# Designing a minibinder against TcpC

The target, conjugative transposon protein TcpC from Eubacteriales (possibly a single domain of it): MLRRYKNFTAIDTHTVHEKEIIQLRLNDTNGIENFVKNFAKAYYSWDTSKEAIEARTTEISKYLTKELQDLNSDTIRTDIPNSATVTNVLVWNVKQSGTDDFTVAYEVDQQVKEGEQTQAVIENYTVTVHVDKGGAMVITQNPTLVLHKDDNWKIVE

The starting binder, 76 residues long: QRIAFFRFDFEGVSPKEALRRIIRALPFLRREDIDEARAIMDDPEKARRLIELLQERAGEMSPGEVMRWALEELAQ

The two are predicted to dock like this:
Amino acid sequence: MLRRYKNFTAIDTHTVHEKEIIQLRLNDTNGIENFVKNFAKAYYSWDTSKEAIEARTTEISKYLTKELQDLNSDTIRTDIPNSATVTNVLVWNVKQSGTDDFTVAYEVDQQVKEGEQTQAVIENYTVTVHVDKGGAMVITQNPTLVLHKDDNWKIVE
Amino acid sequence: QRIAFFRFDFEGVSPKEALRRIIRALPFLRREDIDEARAIMDDPEKARRLIELLQERAGEMSPGEVMRWALEELAQ
């Protein structure tokens, strides 16, 4: 049957309304995505100087619950053989996982240095973000390296 | 550009390769722990077990802490 004709007509009829819906969904998720992107830029960049460690700890703390701030304030940062810089963060999925909780899946591209060798690293992670009634956001679970395909890997439902 | 190890069928991904990717991606892993993990990754049973342990508590600890814990658990 003429699938092309039906699809073409439906798109034309709803183009303006569909753009408004897409824009509203983008606005609804942009805050969560930007929150996670900014967190990831700091979290997955590290260096071994005391100043770099303190700066990173200060920056990531802006995104974390007190409990996670304490977990990530581990003062034993000695004998670390490498450093890393984030080159890109791409949020793949924002899924509501509770009343005010969202599970966010994202890709981080890094350059990781060890000695004179530099290696491009691309990996994927999840975090949980809580959004309070005033719209303030906080990460409530440390990033998890994603090792399993999830049935809900797809874009937010 | 997505999660590569989720897109590999398990027949094409060895425990050694998976563990190598984990240890290069996580922030603030200590040299001692990286060396210990590298020493066991040629043993597929230990490498698989280490990955399972890391997965078990990866959201409850910092990367360095979960790696140290997992290596100690494996040594028991």
């Amino acid at each position: 049957m003429l699938r092309r004709y039906k699809n073409f007509t439906a798109i034309d009829t709803h183009t303006v309304h569909e753009k408004e819906i897409i824009q509203l969904r983008l606005n609804d998720t942009n805050g969560i995505e930007n929150f996670v992107k900014n967190f990831a830029k700091a979290y997955y960049s590290w260096d071994t100087s005391k100043e770099a460690i303190e700066a990173r700890t200060t920056e990531i703390s802006k995104y974390l619950t007190k409990e996670l701030q304490d977990l990530n304030s581990d003062t034993i940062r000695t004998d670390i053989p490498n450093s890393a810089t984030v080159t890109n963060v791409l949020v793949w999925n924002v899924k509501q996982s509770g009343t005010d909780d969202f599970t966010v899946a994202y890709e981080v591209d890094q350059q990781v240095k060890e000695g004179e060798q530099t290696q491009a690293v691309i990996e994927n992670y999840t975090v949980t973000v809580h959004v309070d009634k005033g719209g303030a956001m906080v990460i409530t679970q440390n990033p998890t390296l994603v090792l399993h395909k999830d049935d809900n890997w797809k874009i937010v439902e | 550009q997505r999660i590569a190890f989720f897109r590999f069928d398990f027949e094409g991904v060895s425990p050694k390769e998976a563990l190598r990717r984990i240890i290069r991606a996580l922030p603030f892993l200590r040299r001692e722990d990286i060396d210990e993990a590298r020493a066991i990754m040629d043993d597929p049973e230990k490498a698989r077990r280490l990955i399972e342990l890391l997965q078990e508590r990866a959201g409850e600890m910092s990367p360095g802490e979960v790696m140290r814990w997992a290596l100690e658990e494996l040594a028991q």

The site combined target strands (Val121, Glu123), a loop stretch from Asn142 to His148, a pocket around Trp46, Ile53 and Ile80, and the acidic Asp79 and Glu114. All complexes here were modeled, and the binding outcomes are predictions drawn from them. Each round made replacements in the parent, the best design so far.

## Round 1: Phe5 to Leu, Leu29 to Trp

Both positions lay in binder loops, Phe5 grazing the target's Leu145 and Val146, and Leu29 its Ile80 and Pro81. Computed binding went down sharply. The new side chains made only glancing contact, but the binder shifted, and its Phe28 lost the target's Ile53, Arg56 and Arg77. The bulky Trp may have disturbed its neighbor's seating.

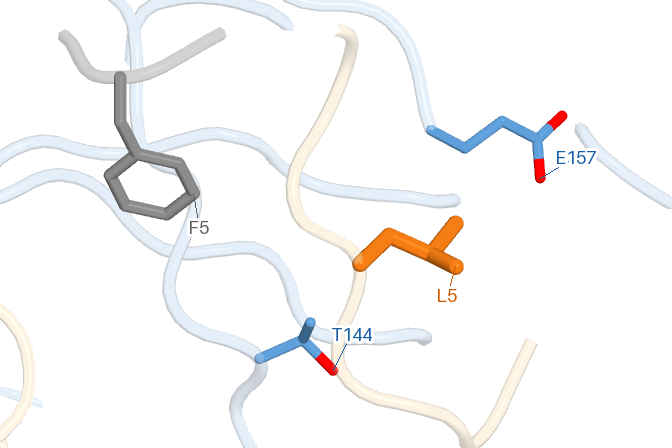
Phe5 to Leu near target Thr144 and Glu157, with the old binder laid onto the new pose (old side chain gray, new orange, target blue). Each close-up shows one of several predicted models, with close polar atoms joined by dashes; a bond that most other predictions lack is treated as absent in the text.

## Round 2: Arg24 to Gln, Phe28 to Asp

The binder's Arg24 rested against target Val121, while Phe28 sat among target Trp46, Ile53, Arg56, Arg77 and Ile80. The variant scored far below the parent and could not be placed reliably. A likely cause was the cost of putting a charged carboxylate into a largely hydrophobic pocket, though Gln24 may have contributed.

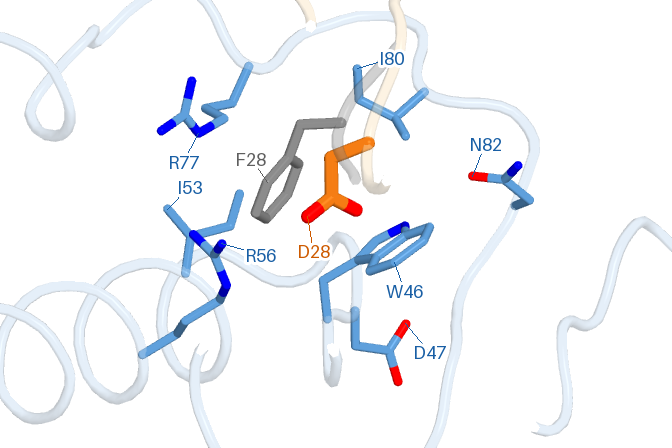
Phe28 to Asp, laid onto the parent's pose, with target Trp46, Ile53, Arg56 and Ile80.

## Round 3: Phe5 to Leu, Ala25 to Thr

Phe5 had only brushed the target, whereas Ala25, in the binder's first helix, lay against target Glu123. Computed binding fell steeply. In a shifted pose, Thr25 still met Glu123, and Leu5 reached target Leu71 and Asn142. These contacts do not explain the loss, although a branched side chain at 25 may fit poorly.

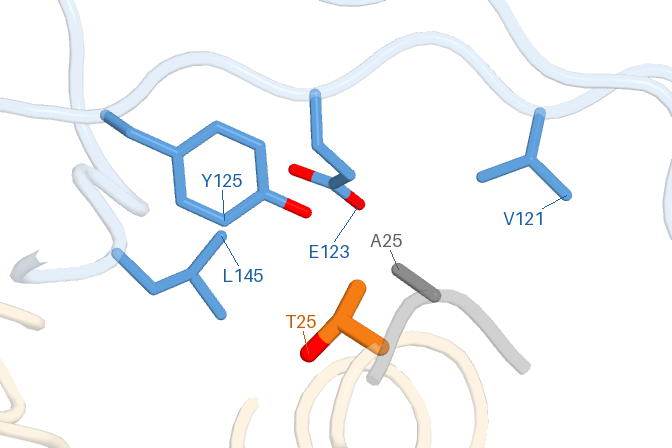
Ala25 to Thr beside target Val121, Glu123, Tyr125 and Leu145.

## Round 4: Phe6 to Ile, Arg31 to Pro

The binder's Phe6 covered target Val146, Leu147 and His148. Arg31 leaned on target Asp79 and Pro81, holding Asp79 by both a salt bridge and a backbone hydrogen bond. The pair scored far below the parent, with no dependable placement. Proline lacks both the charge and the backbone NH, and Ile lacks the broad ring, so either could have been costly.

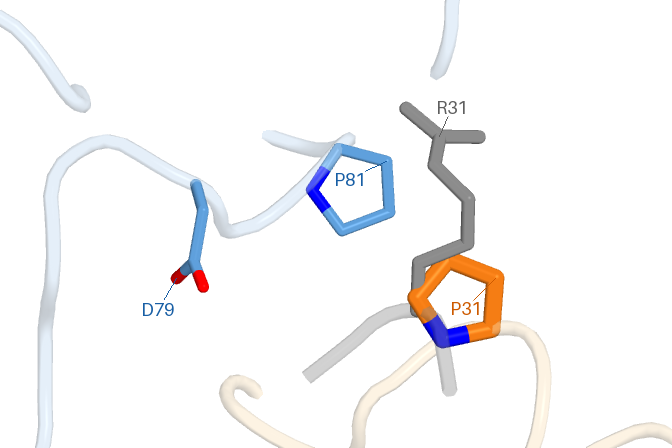
Arg31 to Pro beside target Asp79 and Pro81.

## Round 5: Phe5 to Tyr, Glu60 to Asp

Binder Phe5 skimmed target Leu145 and Val146, and Glu60, in the third helix, skimmed target Leu71. Computed binding dropped a long way, and the binder's position became uncertain. Such light contacts offer no explanation. Asp favors helices less than Glu does, which might have mattered.

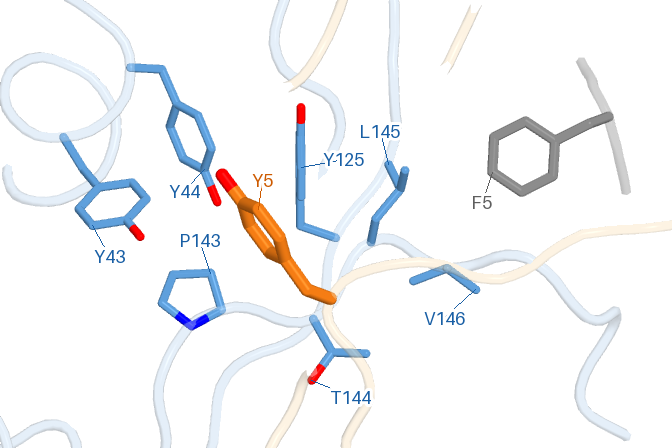
Phe5 to Tyr, laid onto the parent's pose, near target Tyr43, Leu145 and Val146.

## Round 6: Leu26 to Asp, Arg30 to His

In the loop after the binder's first helix, Leu26 lightly touched target Trp46 and Tyr125, and Arg30 ran alongside target Thr78 to Pro81. This design scored far below the parent and found no clear position. Asp26 plausibly suited its aromatic surroundings poorly, while His30 gave up most of a positive charge near Asp79.

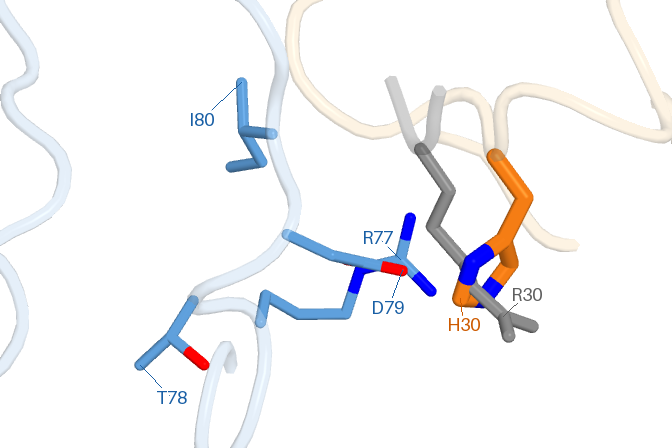
Arg30 to His alongside target Arg77, Thr78, Asp79 and Ile80.

## Round 7: Phe28 to Tyr, Leu29 to His

Binder Phe28 occupied the target's Trp46 pocket, with Leu29 at the edge near target Ile80 and Pro81. Computed binding went down heavily, and no trustworthy arrangement emerged. Both replacements added polarity to a nonpolar patch, and the Tyr hydroxyl may have lacked room or a partner.

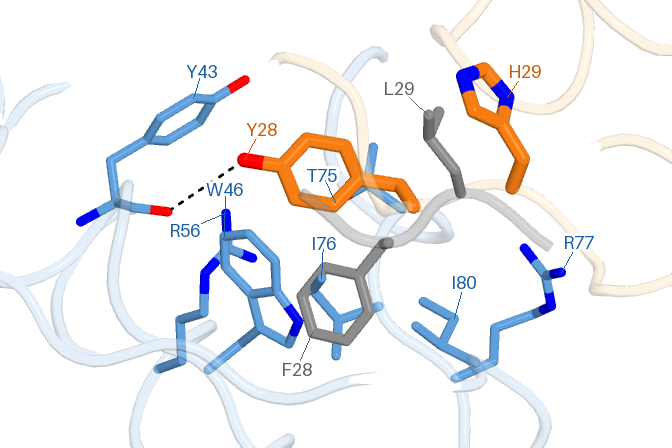
Phe28 to Tyr and Leu29 to His among target Tyr43, Trp46, Arg56 and Ile80.

## Round 8: Ile3 to Val, Ala25 to Asn

The binder's Ile3 had no lasting contact, and Ala25 faced target Glu123. The result scored far below the parent, without a settled placement. Asn, like Thr earlier, is larger than Ala and less suited to a helix, which made position 25 the likelier cause.

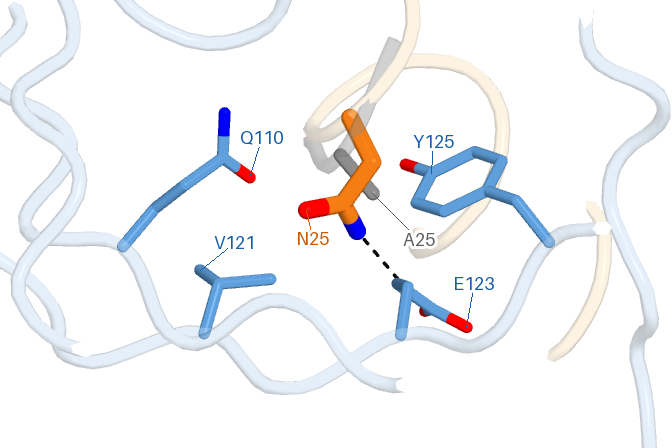
Ala25 to Asn near target Gln110, Val121, Glu123 and Tyr125.

## Round 9: Gln1 to Arg, Leu29 to Ala

Gln1, at the binder's tip, held no steady contact, while Leu29 grazed target Ile80 and Pro81. A large fall in computed binding followed, and the placement was unreliable. Variants with Trp, His and Ala at 29 had now all fared badly, so Leu may have supported the loop's shape, though it was never replaced alone.

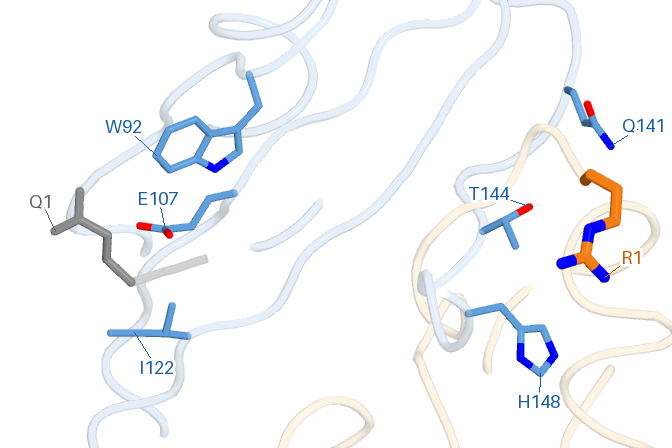
Gln1 to Arg, laid onto the parent's pose, near target Trp92, Glu107 and His148.

## Round 10: Phe6 to Val, Arg38 to Tyr

Binder Phe6 lay over target Val146 to His148, and Arg38, in the second helix, formed a salt bridge with target Glu114. Computed binding went down. Neither new residue kept a steady contact. The binder's Arg31 picked up Glu114 but lost its packing against Asp79, which apparently did not make up for the missing ring and charge.

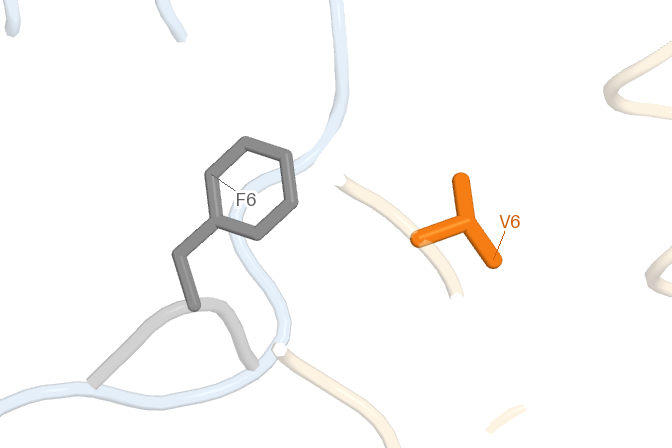
Phe6 to Val, with the old binder laid onto the new pose and no target residue close enough to draw.

## Round 11: Phe5 to Tyr, Phe28 to Met

The binder's Phe5 was still at the fringe by target Leu145 and Val146, and Phe28 in the Trp46 pocket. This variant scored above the parent and became the new parent.

Met28 retained target Trp46, Ile53, Arg56 and Ile80 but not Arg77, and Tyr5 made no steady contact. As the binder shifted, its Phe10 took over target Leu147 from its Ile22. Flexible, nonpolar Met may fit the pocket more easily than a rigid ring. Tyr5 had also appeared in the round 5 loss, but neither replacement was tested alone.

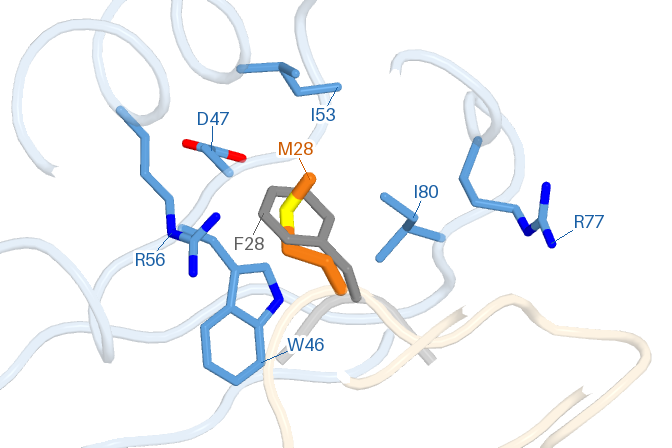
Phe28 to Met among target Trp46, Ile53, Arg56 and Ile80.

## Round 12: Gln1 to Ile, Glu65 to Gln

In the parent carrying Tyr5 and Met28, Gln1 had no regular partner, and Glu65, in the fourth helix, brushed target Leu71 and Ile76. Computed binding declined. Ile1 made no steady contact, Gln65 still brushed Leu71, and a shift returned binder Ile22 to target Leu147. These changes leave the decline unexplained.

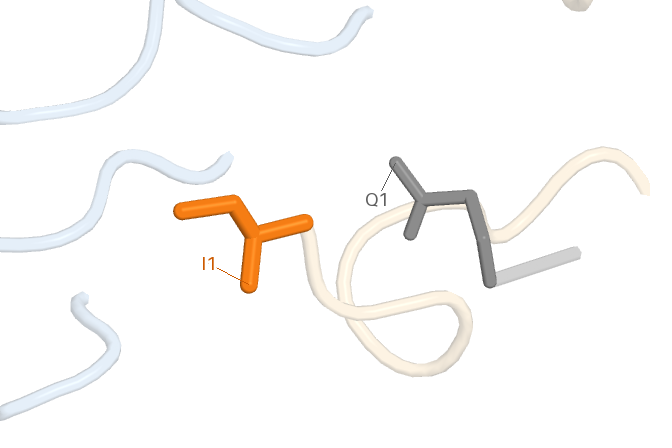
Gln1 to Ile, with the old binder laid onto the new pose and no target residue within drawing range.

## Round 13: Glu11 to Arg, Arg30 to Gln

Binder Glu11 rested on target His148, while Arg30 sat close to the like charge of target Arg77. The design scored below the parent. Gln30 settled against Arg77, but Arg11 lost His148 and only grazed target Leu147 and Lys149. Any relief of repulsion at 30 may have been outweighed by a new positive charge near Lys149.

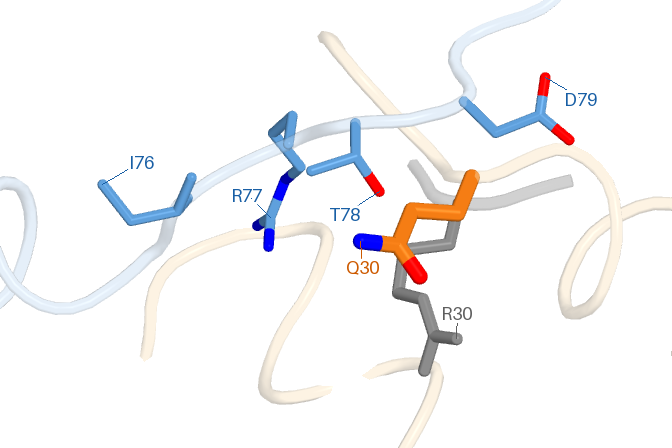
Arg30 to Gln beside target Ile76, Arg77, Thr78 and Asp79.

## Round 14: Arg30 to Tyr, Arg38 to Asp

The binder's Arg30 lay near target Arg77, and Arg38 paired with target Glu114. Computed binding plunged, and the binder had no well-defined position. Asp38 would turn an attraction to Glu114 into a repulsion, and losing both arginines probably weakened the match to target acids, Asp79 included.

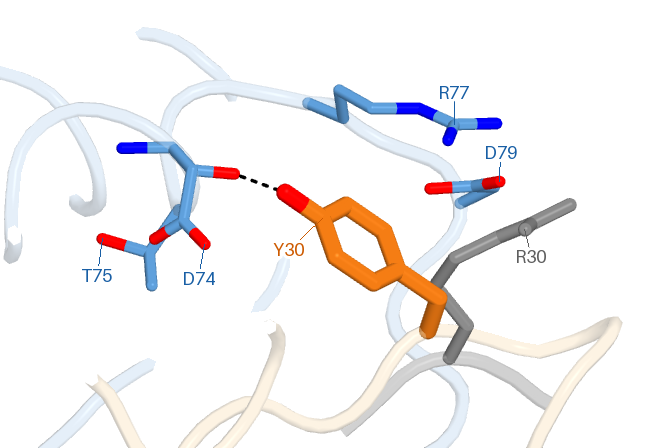
Arg30 to Tyr near target Asp74, Thr75, Arg77 and Asp79.

## Round 15: Phe10 to Val, Ala25 to Leu

Binder Phe10 lay against target Leu147 and His148, and Ala25 against target Glu123. The variant scored far below the parent and could not be positioned with confidence. Val probably covered less of the target's loop. Leu suits helices well, so if position 25 contributed, crowding is the explanation it shares with Thr and Asn.

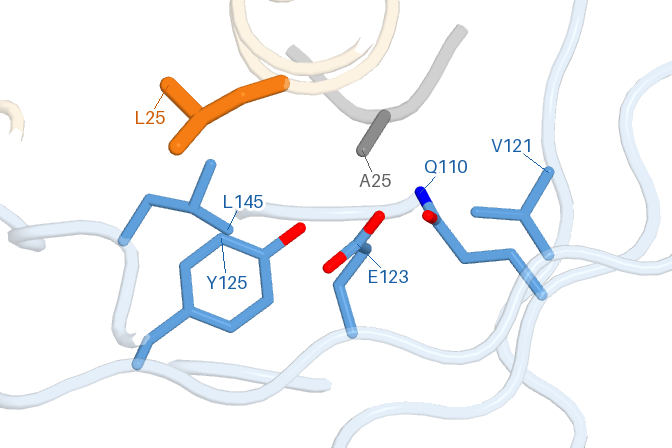
Ala25 to Leu near target Val121, Glu123, Tyr125 and Leu145.

## Round 16: Asp35 to Glu, Ala75 to Ser

Neither Asp35, in the binder's second helix, nor Ala75, in its fourth, touched the target steadily. Computed binding went up, and both replacements were kept. The new residues also made no steady contact, so the contacts give no reason for the gain. Glu might have stabilized the helix that carries Arg31 and Arg38.

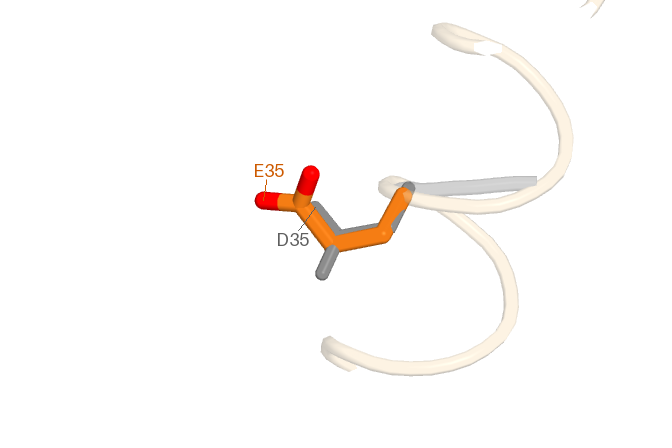
Asp35 to Glu, with no target residue near enough to draw.

## The best design

The round 16 design was the best overall, carrying Tyr5, Met28, Glu35 and Ser75. Its predicted binding was far above that of the start, and its interface was modeled with confidence.

Final sequence: QRIAYFRFDFEGVSPKEALRRIIRALPMLRREDIEEARAIMDDPEKARRLIELLQERAGEMSPGEVMRWALEELSQ

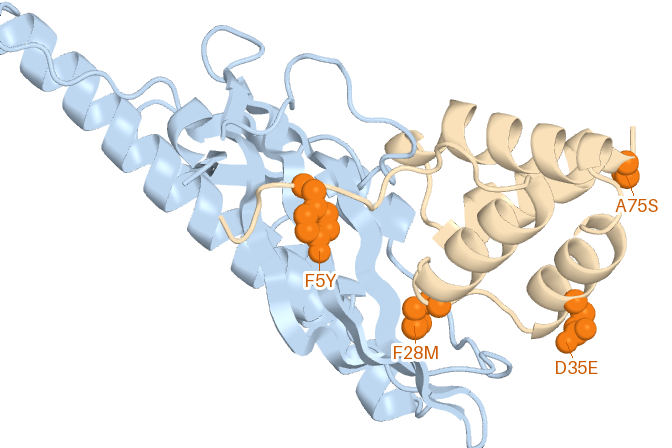
The final complex, with the target pale blue, the binder pale orange and the side chains that differ from the start as orange spheres.

## What this target wants

Because replacements came in pairs, these preferences remain inferences. The predictions favored a nonpolar residue at binder position 28, best of all Met, against target Trp46 and Ile53, with Pro27 beside it on target Tyr43, Tyr44 and Trp46. They favored aromatic rings at 6 and 10. In the final model, binder Phe6 met target Trp92, Lys149 and Trp153, while Phe10 covered target Glu123, Leu145 and Leu147.

Positive side chains matched the target's acids: binder Arg21 with Glu123, Arg31 with Asp79, and Arg38 with Glu114. Hydrogen bonds involving backbone atoms also tied binder Phe10 to Leu147, Arg31 to Asp79, Gln55 to Leu145, and Gly59 and Met61 to Asn142.

The predictions favored keeping the small Ala25 and the nonpolar Leu26 and Leu29. They argued against polar groups at 28, smaller side chains at 6 or 10, proline at 31, and giving up the positive charge at 38.